# Side-chain replacements in a minibinder against a Pectinidae IBR domain-containing protein

The target is an IBR domain-containing protein from Pectinidae.

Target sequence: MAAFSFRRLSNGQLFTVDQIKSYAEIKHHLACMNNVTSDSIDIVRGPFIVETKEEMTSQSEMALIIHPKERPICALSGSTAPDMFEGYMADGARVKMACGHAVTPDNLYRFCLTSLKDSNATFRCKICLTTWTFEEITNKAALSDDERIFFKQRIDQIARITTLGIKPIDKGATNDLLRNCGKVTMGYSNIPNVPSIRACPKCFQFIEHLKGCKTMTCSCGNVFCFSCLKVGVGNSLACGSYGTGCPVAPVQQIG

Starting binder sequence: SPEIRRQYDERLSEYIEITARFNALHARYLEEGGTLKDLVRLLAQYLRIQMLAADIARFGAQL

Computed backbone of the complex, before any changes:
């Protein structure tokens, strides 16, 4: 039976769902298994939130994020000032940020999530442009452990790209490169027509591999076959030794 | 061992080739500019170079 695998970021709990289900049915099933509503979860593939079934993969585990039912405020942080995004129309209590401006915890979460989706890890007040620390955001948006881990992973990815002087990654350009990269023949196994660029099945770091055997060890520690993309156990491939033939997995599509 | 020598030689050969490709693309990008696809390729090459350098050092110490 073909299934997708999901691992909750905060505790490593594993869930499986039949691949035949629609995106909405998959989210509903996962939500039911965790006693929450479908709107309270997100599915993550590497640093990206999965928004369609076509973005899912059976070649590796995806991650599950559970959002908190409520985002409480610390009594010392409460504010009567209008929310910076919705003013007095905002639903719920508002928290005072270090810059003095107010926001609901949920609007703070959504603003920061949108910023990270745009590959921007500098969280600046909309009104005064003061930069907020990740610690302040974690506390004042009342991030769940799942959300905190996801945000930290995305922040670290953005920092690596910035350190290299490379602009934020565009999904279109990424998928175009994966689709249109050159082809190589794997050494020893002699598997032809392997795309020369793959994304790591676990961390989604892009790797160019010009020659050598099909065994790839990503800098994240993941060991996988560069040809078939099966993830190994420990230091061993699931598809046999480096000299064993295996199929060429389809071109990957990110997010 | 023969396996360690194989892994070392393989990584060194790839390191030389991919570094040459990276240096050429990076220099062209800095001088003339490039596309967003070029930036993604530079990232993929740079990270592979780092992975290969680490492997070469590790396997070389075992020869």
């Amino acid at each position: 039976m073909a299934a997708f695998s999901f691992r909750r970021l905060s505790n490593g709990q594993l869930f499986t769902v039949d691949q035949i289900k629609s995106y909405a049915e998959i989210k509903h099933h996962l939500a039911c298994m965790n006693n929450v509503t479908s709107d309270s979860i997100d599915i993550v593939r590497g640093p990206f939130i999965v928004e369609t079934k076509e973005e899912m993969t059976s070649q590796s585990e995806m991650a599950l994020i559970i959002h908190p039912k409520e985002r409480p405020i610390c009594a010392l942080s409460g504010s009567t000032a209008p929310d910076m995004f919705e003013g007095y129309m905002a639903d719920g209590a508002r928290v005072k940020m270090a810059c003095g401006h107010a926001v609901t915890p949920d609007n703070l979460y959504r603003f920061c999530l949108t910023s990270l989706k745009d590959s921007n890890a500098t969280f600046r007040c909309k009104i005064c442009l003061t930069t907020w620390t990740f610690e302040e955001i974690t506390n004042k948006a009342a991030l769940s452990d799942d959300e905190r881990i996801f945000f930290k992973q995305r922040i670290d990815q953005i920092a690596r790209i910035t350190t290299l002087g490379i602009k934020p990654i565009d999904k279109g350009a990424t998928n175009d490169l994966l689709r249109n990269c050159g082809k190589v023949t794997m050494g020893y196994s002699n598997i032809p027509n392997v795309p020369s660029i793959r994304a790591c099945p676990k961390c989604f770091q892009f790797i160019e591999h010009l020659k050598g055997c099909k065994t790839m060890t990503c800098s994240c520690g993941n060991v996988f076959c560069f040809s078939c993309l099966k993830v190994g156990v420990g230091n061993s491939l699931a598809c046999g030794s480096y000299g064993t033939g295996c199929p060429v997995a389809p071109v990957q599509q990110i997010g | 061992s023969p396996e360690i020598r194989r892994q070392y030689d393989e990584r060194l050969s790839e390191y030389i080739e991919i570094t040459a490709r990276f240096n050429a693309l990076h220099a062209r990008y800095l001088e003339e500019g490039g596309t967003l696809k070029d930036l993604v390729r530079l990232l993929a090459q740079y990270l592979r170079i780092q992975m290969l350098a680490a492997d070469i050092a590790r396997f070389g110490a075992q020869l």

All structures and outcomes described here are computed predictions, unverified by measurement.

## 1. S13->F and R21->I

Modeling suggests that, with S13->F and R21->I, the binder loses affinity for the target. In the starting design, our baseline, both residues lie on helix 1, where S13 hydrogen-bonds to target K211 and R21 rests against target L210. Phenylalanine cannot make that hydrogen bond, and isoleucine lacks arginine's reach. Either could matter, but the variant has no reliable pose in which to check.

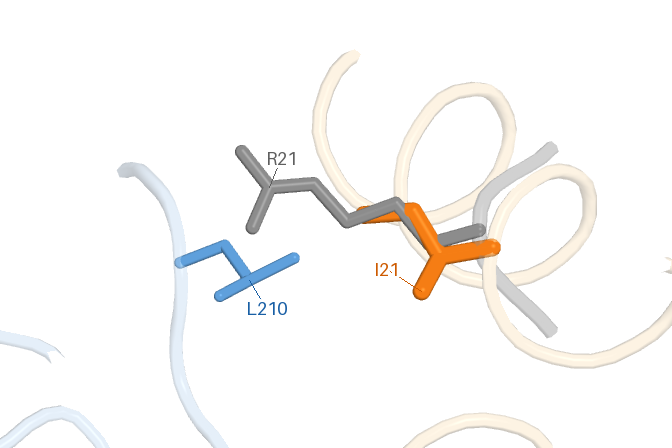
R21->I beside target L210, with the old side chain in gray, the new one in orange and the target in blue. Each close-up shows one of several predicted models, with close polar atoms joined by dashes; the text counts only contacts that most of the models share.

## 2. I18->S and L36->W

Under I18->S and L36->W, the predicted affinity moves downward. Binder I18, on helix 1, lies against target E208 and L210, while L36, on helix 2, meets target D170. The variant cannot be placed with confidence. Serine probably gives up nonpolar contact and tryptophan may crowd its neighbors, but the two effects cannot be separated.

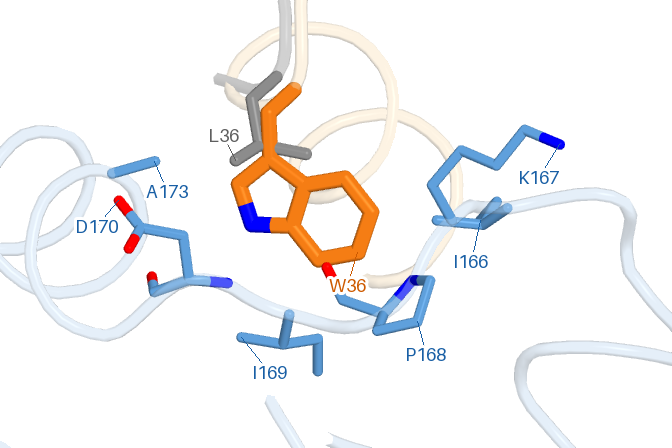
L36->W near target I166, K167, D170 and A173, with the variant laid onto the baseline pose.

## 3. E14->L and R41->S

If E14->L and R41->S are made, binding is likely to be much poorer. In the baseline, binder E14 hydrogen-bonds to target H209 and the backbone of L210. Binder R41 touches target L177 and forms a salt bridge with E208. No dependable pose emerges, but leucine cannot supply those hydrogen bonds and serine is short and uncharged, so the pair presumably removes polar anchors from both helices.

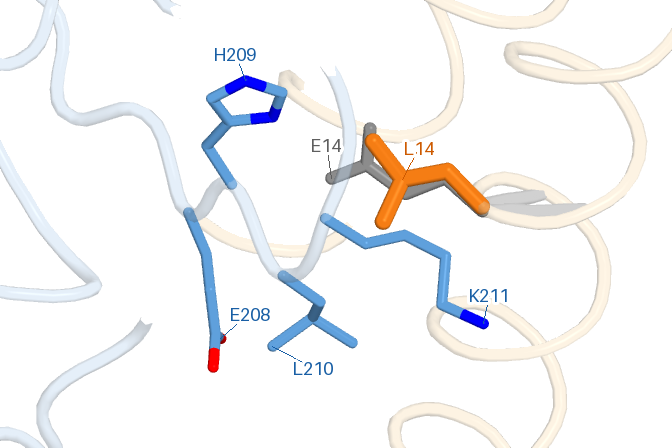
E14->L beside target E208, H209, L210 and K211, with the variant superposed on the baseline pose.

## 4. R41->M and L43->F

The model suggests that the binder loses affinity upon R41->M and L43->F, both on helix 2. Methionine could preserve the contact with target L177, but not the salt bridge to E208. Binder L43 sits against target L164 and I166, where a rigid ring may fit less well. With the variant's placement uncertain, neither replacement can be singled out.

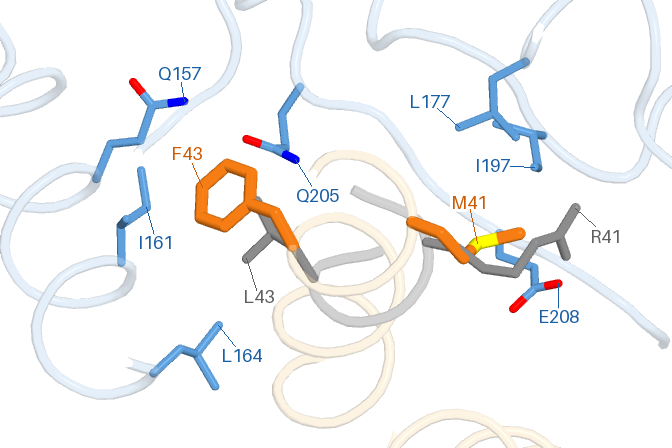
L43->F and R41->M among target residues including I161, L164, L177 and E208.

## 5. A44->W

Under A44->W alone, the computed affinity falls sharply. Binder A44, midway along helix 2, sits directly against target F206. The model finds no convincing pose with tryptophan there. The likely reason is steric: a methyl group lets the helix approach closely, and an indole would hold it away.

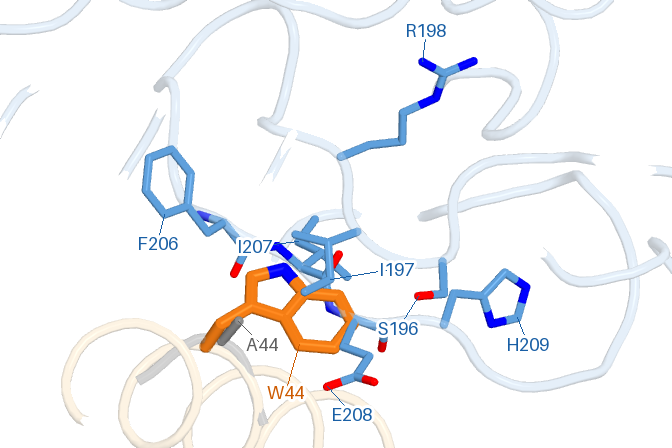
A44->W near target F206, I207 and E208, with the variant laid onto the baseline pose.

## 6. L36->G and K37->R

With L36->G and K37->R at the start of helix 2, binding is likely to be better. Binder L36 leans on target D170, whereas G36 only grazes A173. Binder R37 keeps the lysine's salt bridge to target D176 and its contact with L177, and also reaches N180.

Elsewhere, binder Y29 gains a contact with target I166 and a hydrogen bond to the backbone of K167, and binder L39 meets target I169. Removing the leucine may let this end settle closer, though arginine's longer reach could contribute too. Both replacements enter the baseline.

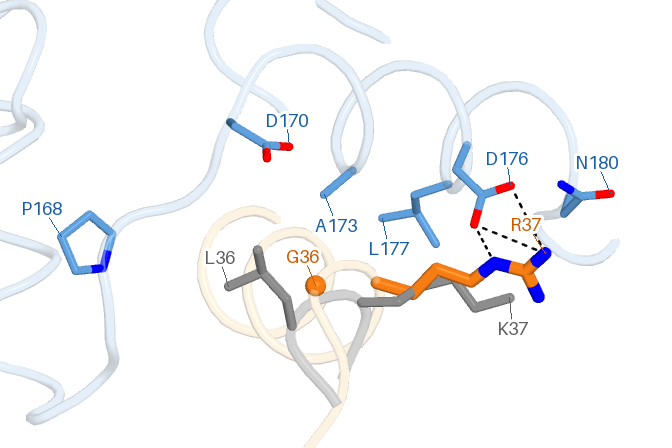
K37->R and L36->G with target D170, A173, D176, L177 and N180.

## 7. E10->S and I18->Y

Modeling indicates that, upon E10->S and I18->Y, the binder loses a great deal of affinity. Binder E10 touches target G212 and hydrogen-bonds to the backbone of C213, which serine is probably too short to reach. Tyrosine adds bulk where binder I18 meets target E208 and L210. Helix 1 may therefore be disturbed at two points, though there is no trustworthy pose to confirm it.

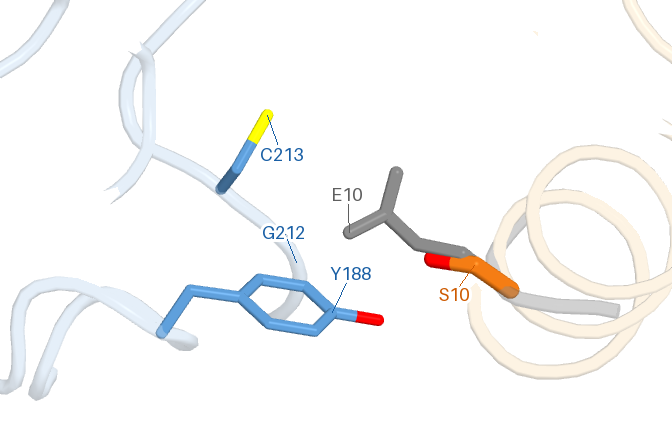
E10->S near target Y188, G212 and C213, with the variant superposed on the baseline pose.

## 8. I18->R

Under I18->R, the predicted affinity drops steeply. One might expect arginine to pair with target E208, but the variant finds no reliable placement. Binder I18 offers a compact nonpolar surface to target E208 and L210, and binder R41 already pairs with that glutamate. A second long, charged side chain may simply be hard to accommodate.

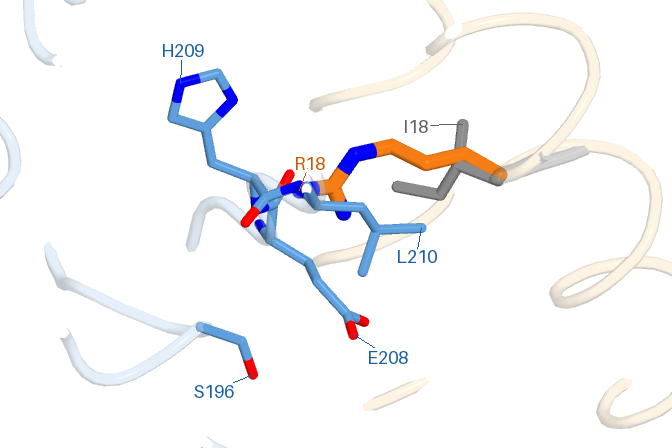
I18->R near target S196, E208, H209 and L210, with the variant laid onto the baseline pose.

## 9. L47->N

If L47->N is made, binding is expected to be far better. On helix 2, the leucine just lies against target Q205. Asparagine keeps that contact and adds hydrogen bonds to target R160 and the backbone of F206. The site apparently has polar partners that an amide can satisfy and a hydrocarbon of similar size cannot.

Binder E3 also gains a hydrogen bond to target Y242, and binder M51 reaches target Q205 and S219. Binder R6, R37 and L39 lose their contacts with target Y242, N180 and I169, respectively. This variant becomes the baseline.

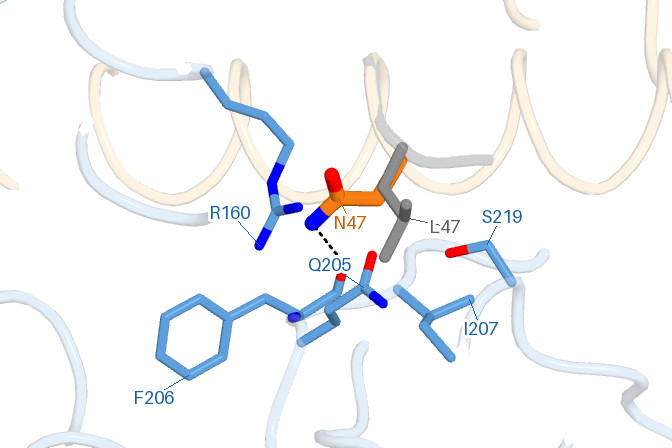
L47->N with target R160, Q205, F206, I207 and S219.

## 10. R6->L

Modeling suggests that the binder retains its affinity upon R6->L. Near the start of helix 1, either side chain rests against target Y188, so the contact seems to need no positive charge. With no clear gain, the baseline keeps R6.

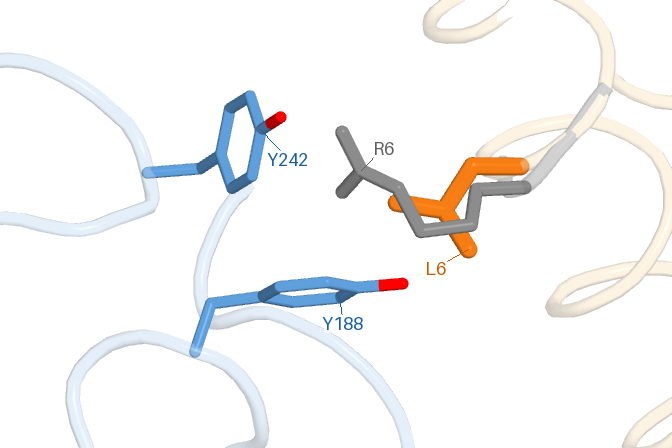
R6->L beside target Y188 and Y242.

## 11. E10->K

Under E10->K, the computed affinity hardly moves. Binder E10 hydrogen-bonds to target Y188 and the backbone of C213, while lysine keeps only the contact with G212. On the other helix, binder L43 trades target I161, I166 and I169 for R160 and F206. Tolerance of a charge reversal suggests that the glutamate's bonds contribute little, or that the repacking offsets their loss. E10 stays.

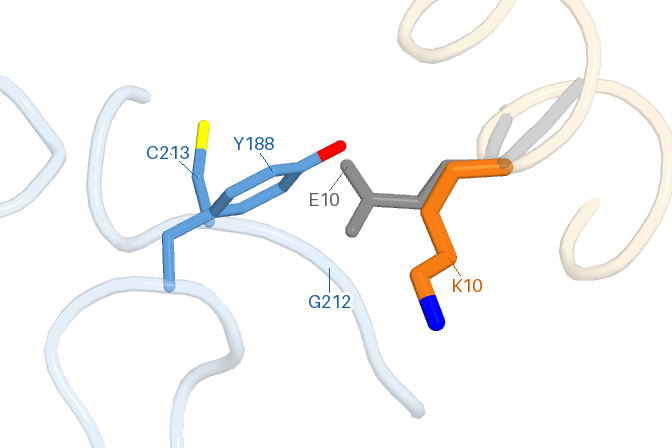
E10->K beside target Y188, G212 and C213.

## 12. F59->L

If F59->L is made, binding is likely to be comparable. This position, late in helix 2, has no persistent target contact with either side chain, which probably explains the indifference. Elsewhere, binder R6 gains a hydrogen bond to target Y188, binder E3 loses its bond to target Y242, and binder N47 and M51 leave target Q205. The baseline is unchanged.

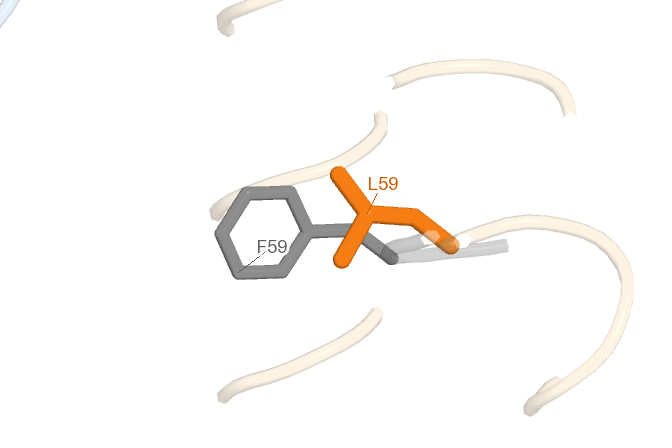
F59->L, with no target residue near enough to be drawn.

## 13. I18->Y

The model suggests that, with I18->Y alone, the binder loses affinity. Tyrosine keeps isoleucine's contacts with target E208 and L210 and even hydrogen-bonds to their backbones, while binder R6 gains a bond to target Y188. However, binder E3 and S13 lose their hydrogen bonds to target Y242 and K211, and binder E10 leaves target G212. The larger ring may shift helix 1, making local bonds at the expense of those farther along. I18 stays.

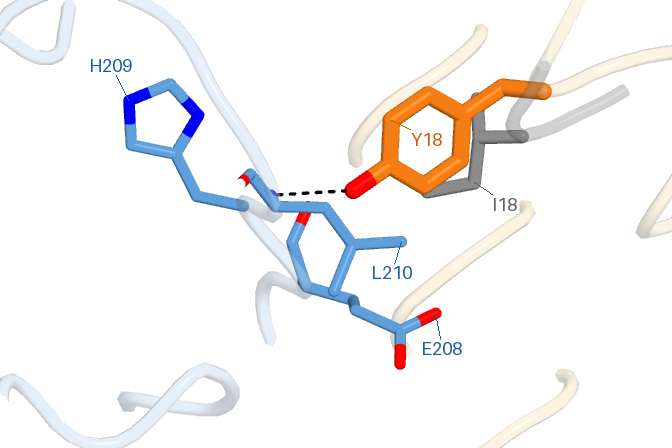
I18->Y with target E208, H209 and L210.

## 14. L39->A

Under L39->A, the predicted affinity moves upward. Early in helix 2, the leucine contacts target I166 and K167, and alanine touches only I166. In exchange, the backbone of binder G34 hydrogen-bonds to target K167, and binder L42 meets I166. Binder L43 moves from target I161 and I166 to R160, and binder R37 loses some packing against target D176 but keeps the salt bridge. A smaller side chain plausibly lets the target loop nestle against the turn between the helices. A39 joins the baseline.

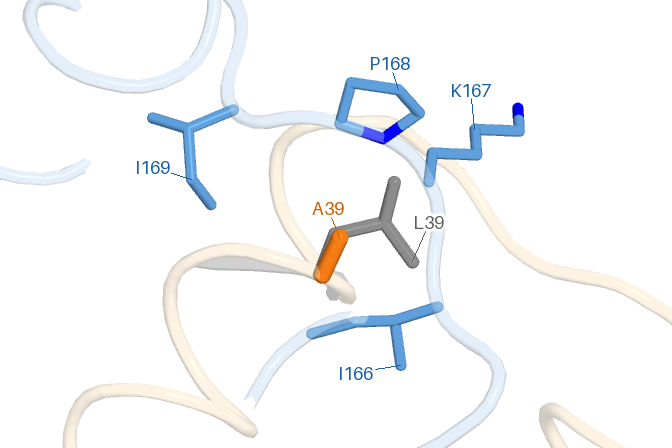
L39->A beside target I166, K167, P168 and I169.

## 15. R37->V

With R37->V, binding is expected to be about the same. Arginine makes a salt bridge to target D176, touches L177 and hydrogen-bonds to the backbone of N180. Valine instead lies against target A173 and L177, and binder V40 also reaches A173. Nonpolar contact with this target helix seems to compensate for the lost polar bonds. The baseline keeps R37.

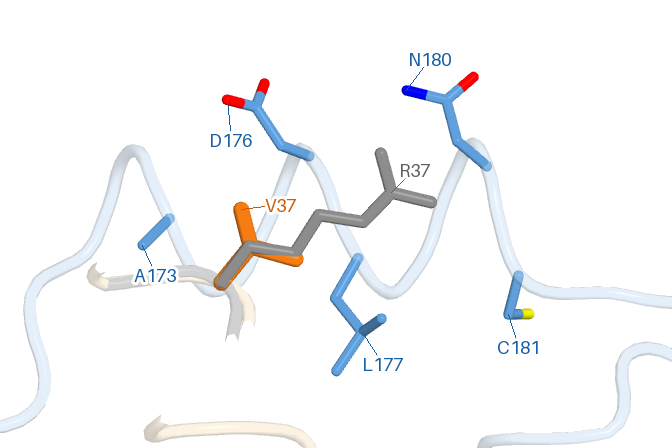
R37->V with target A173, D176, L177, N180 and C181.

## 16. E10->I and A44->E

Modeling suggests that, upon E10->I and A44->E, the binder loses much of its affinity. In the baseline, binder A44 fits against target F206, I207 and E208, close enough for a backbone-to-backbone hydrogen bond with E208. The variant adopts a different pose, in which E44 only brushes target R45 and I10 holds none of the glutamate's contacts with target Y188, G212 and C213. Since position 10 tolerates lysine and position 44 rejects tryptophan, A44->E is the likelier cause, though this pair does not isolate it. Neither replacement is kept.

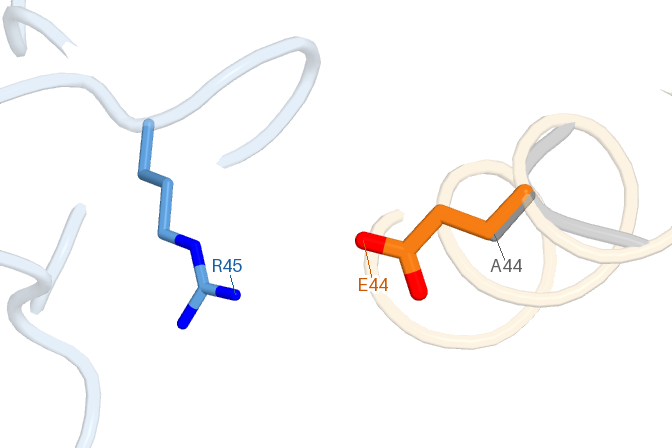
A44->E near target R45, with the baseline binder laid onto the new pose.

## The best design and what the target favors

Variant 14 ranks best overall. It carries L36->G, K37->R, L39->A and L47->N, and is predicted to bind far better than the start, with a confidently modeled interface.

Final binder sequence: SPEIRRQYDERLSEYIEITARFNALHARYLEEGGTGRDAVRLLAQYNRIQMLAADIARFGAQL

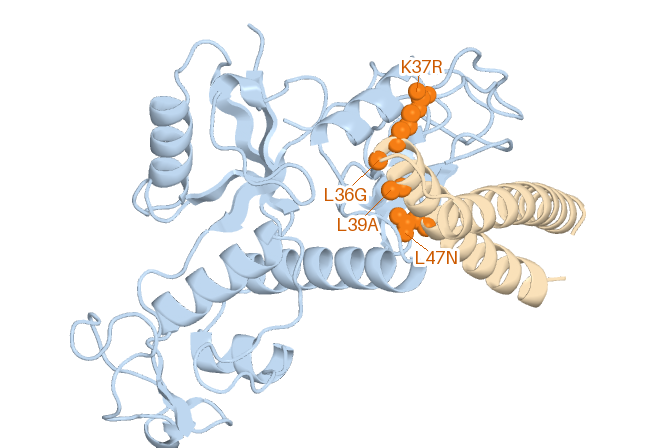
The whole final complex, with the target in pale blue, the binder in pale orange and the side chains that differ from the start as orange spheres.

The predictions favor a binder whose helix 2 lies close against the target strand from Q205 to E208. That means a small residue at binder position 44, and asparagine rather than leucine at 47, to bond with target R160 and the backbone of F206. Binder R41, Q45 and R48 surround target E208, while binder V40 and M51 add nonpolar contact, although none of these five is tested alone.

On helix 1, the model prefers compact, nonpolar isoleucine at 18 against target E208 and L210. Binder S13, E14 and E17 supply polar partners for the target loop from H209 to K211, with their individual contributions unresolved. Near the binder's turn, alanine at 39, and possibly glycine at 36, appear to leave room for target I166 and K167. Binder position 37 accepts arginine or valine, and positions 6, 10 and 59 tolerate the single replacements tried.

The predictions argue against bulk, and probably charge, at binder position 44, against arginine or tyrosine at 18, and against stripping the polar side chains from 14 and 41 together.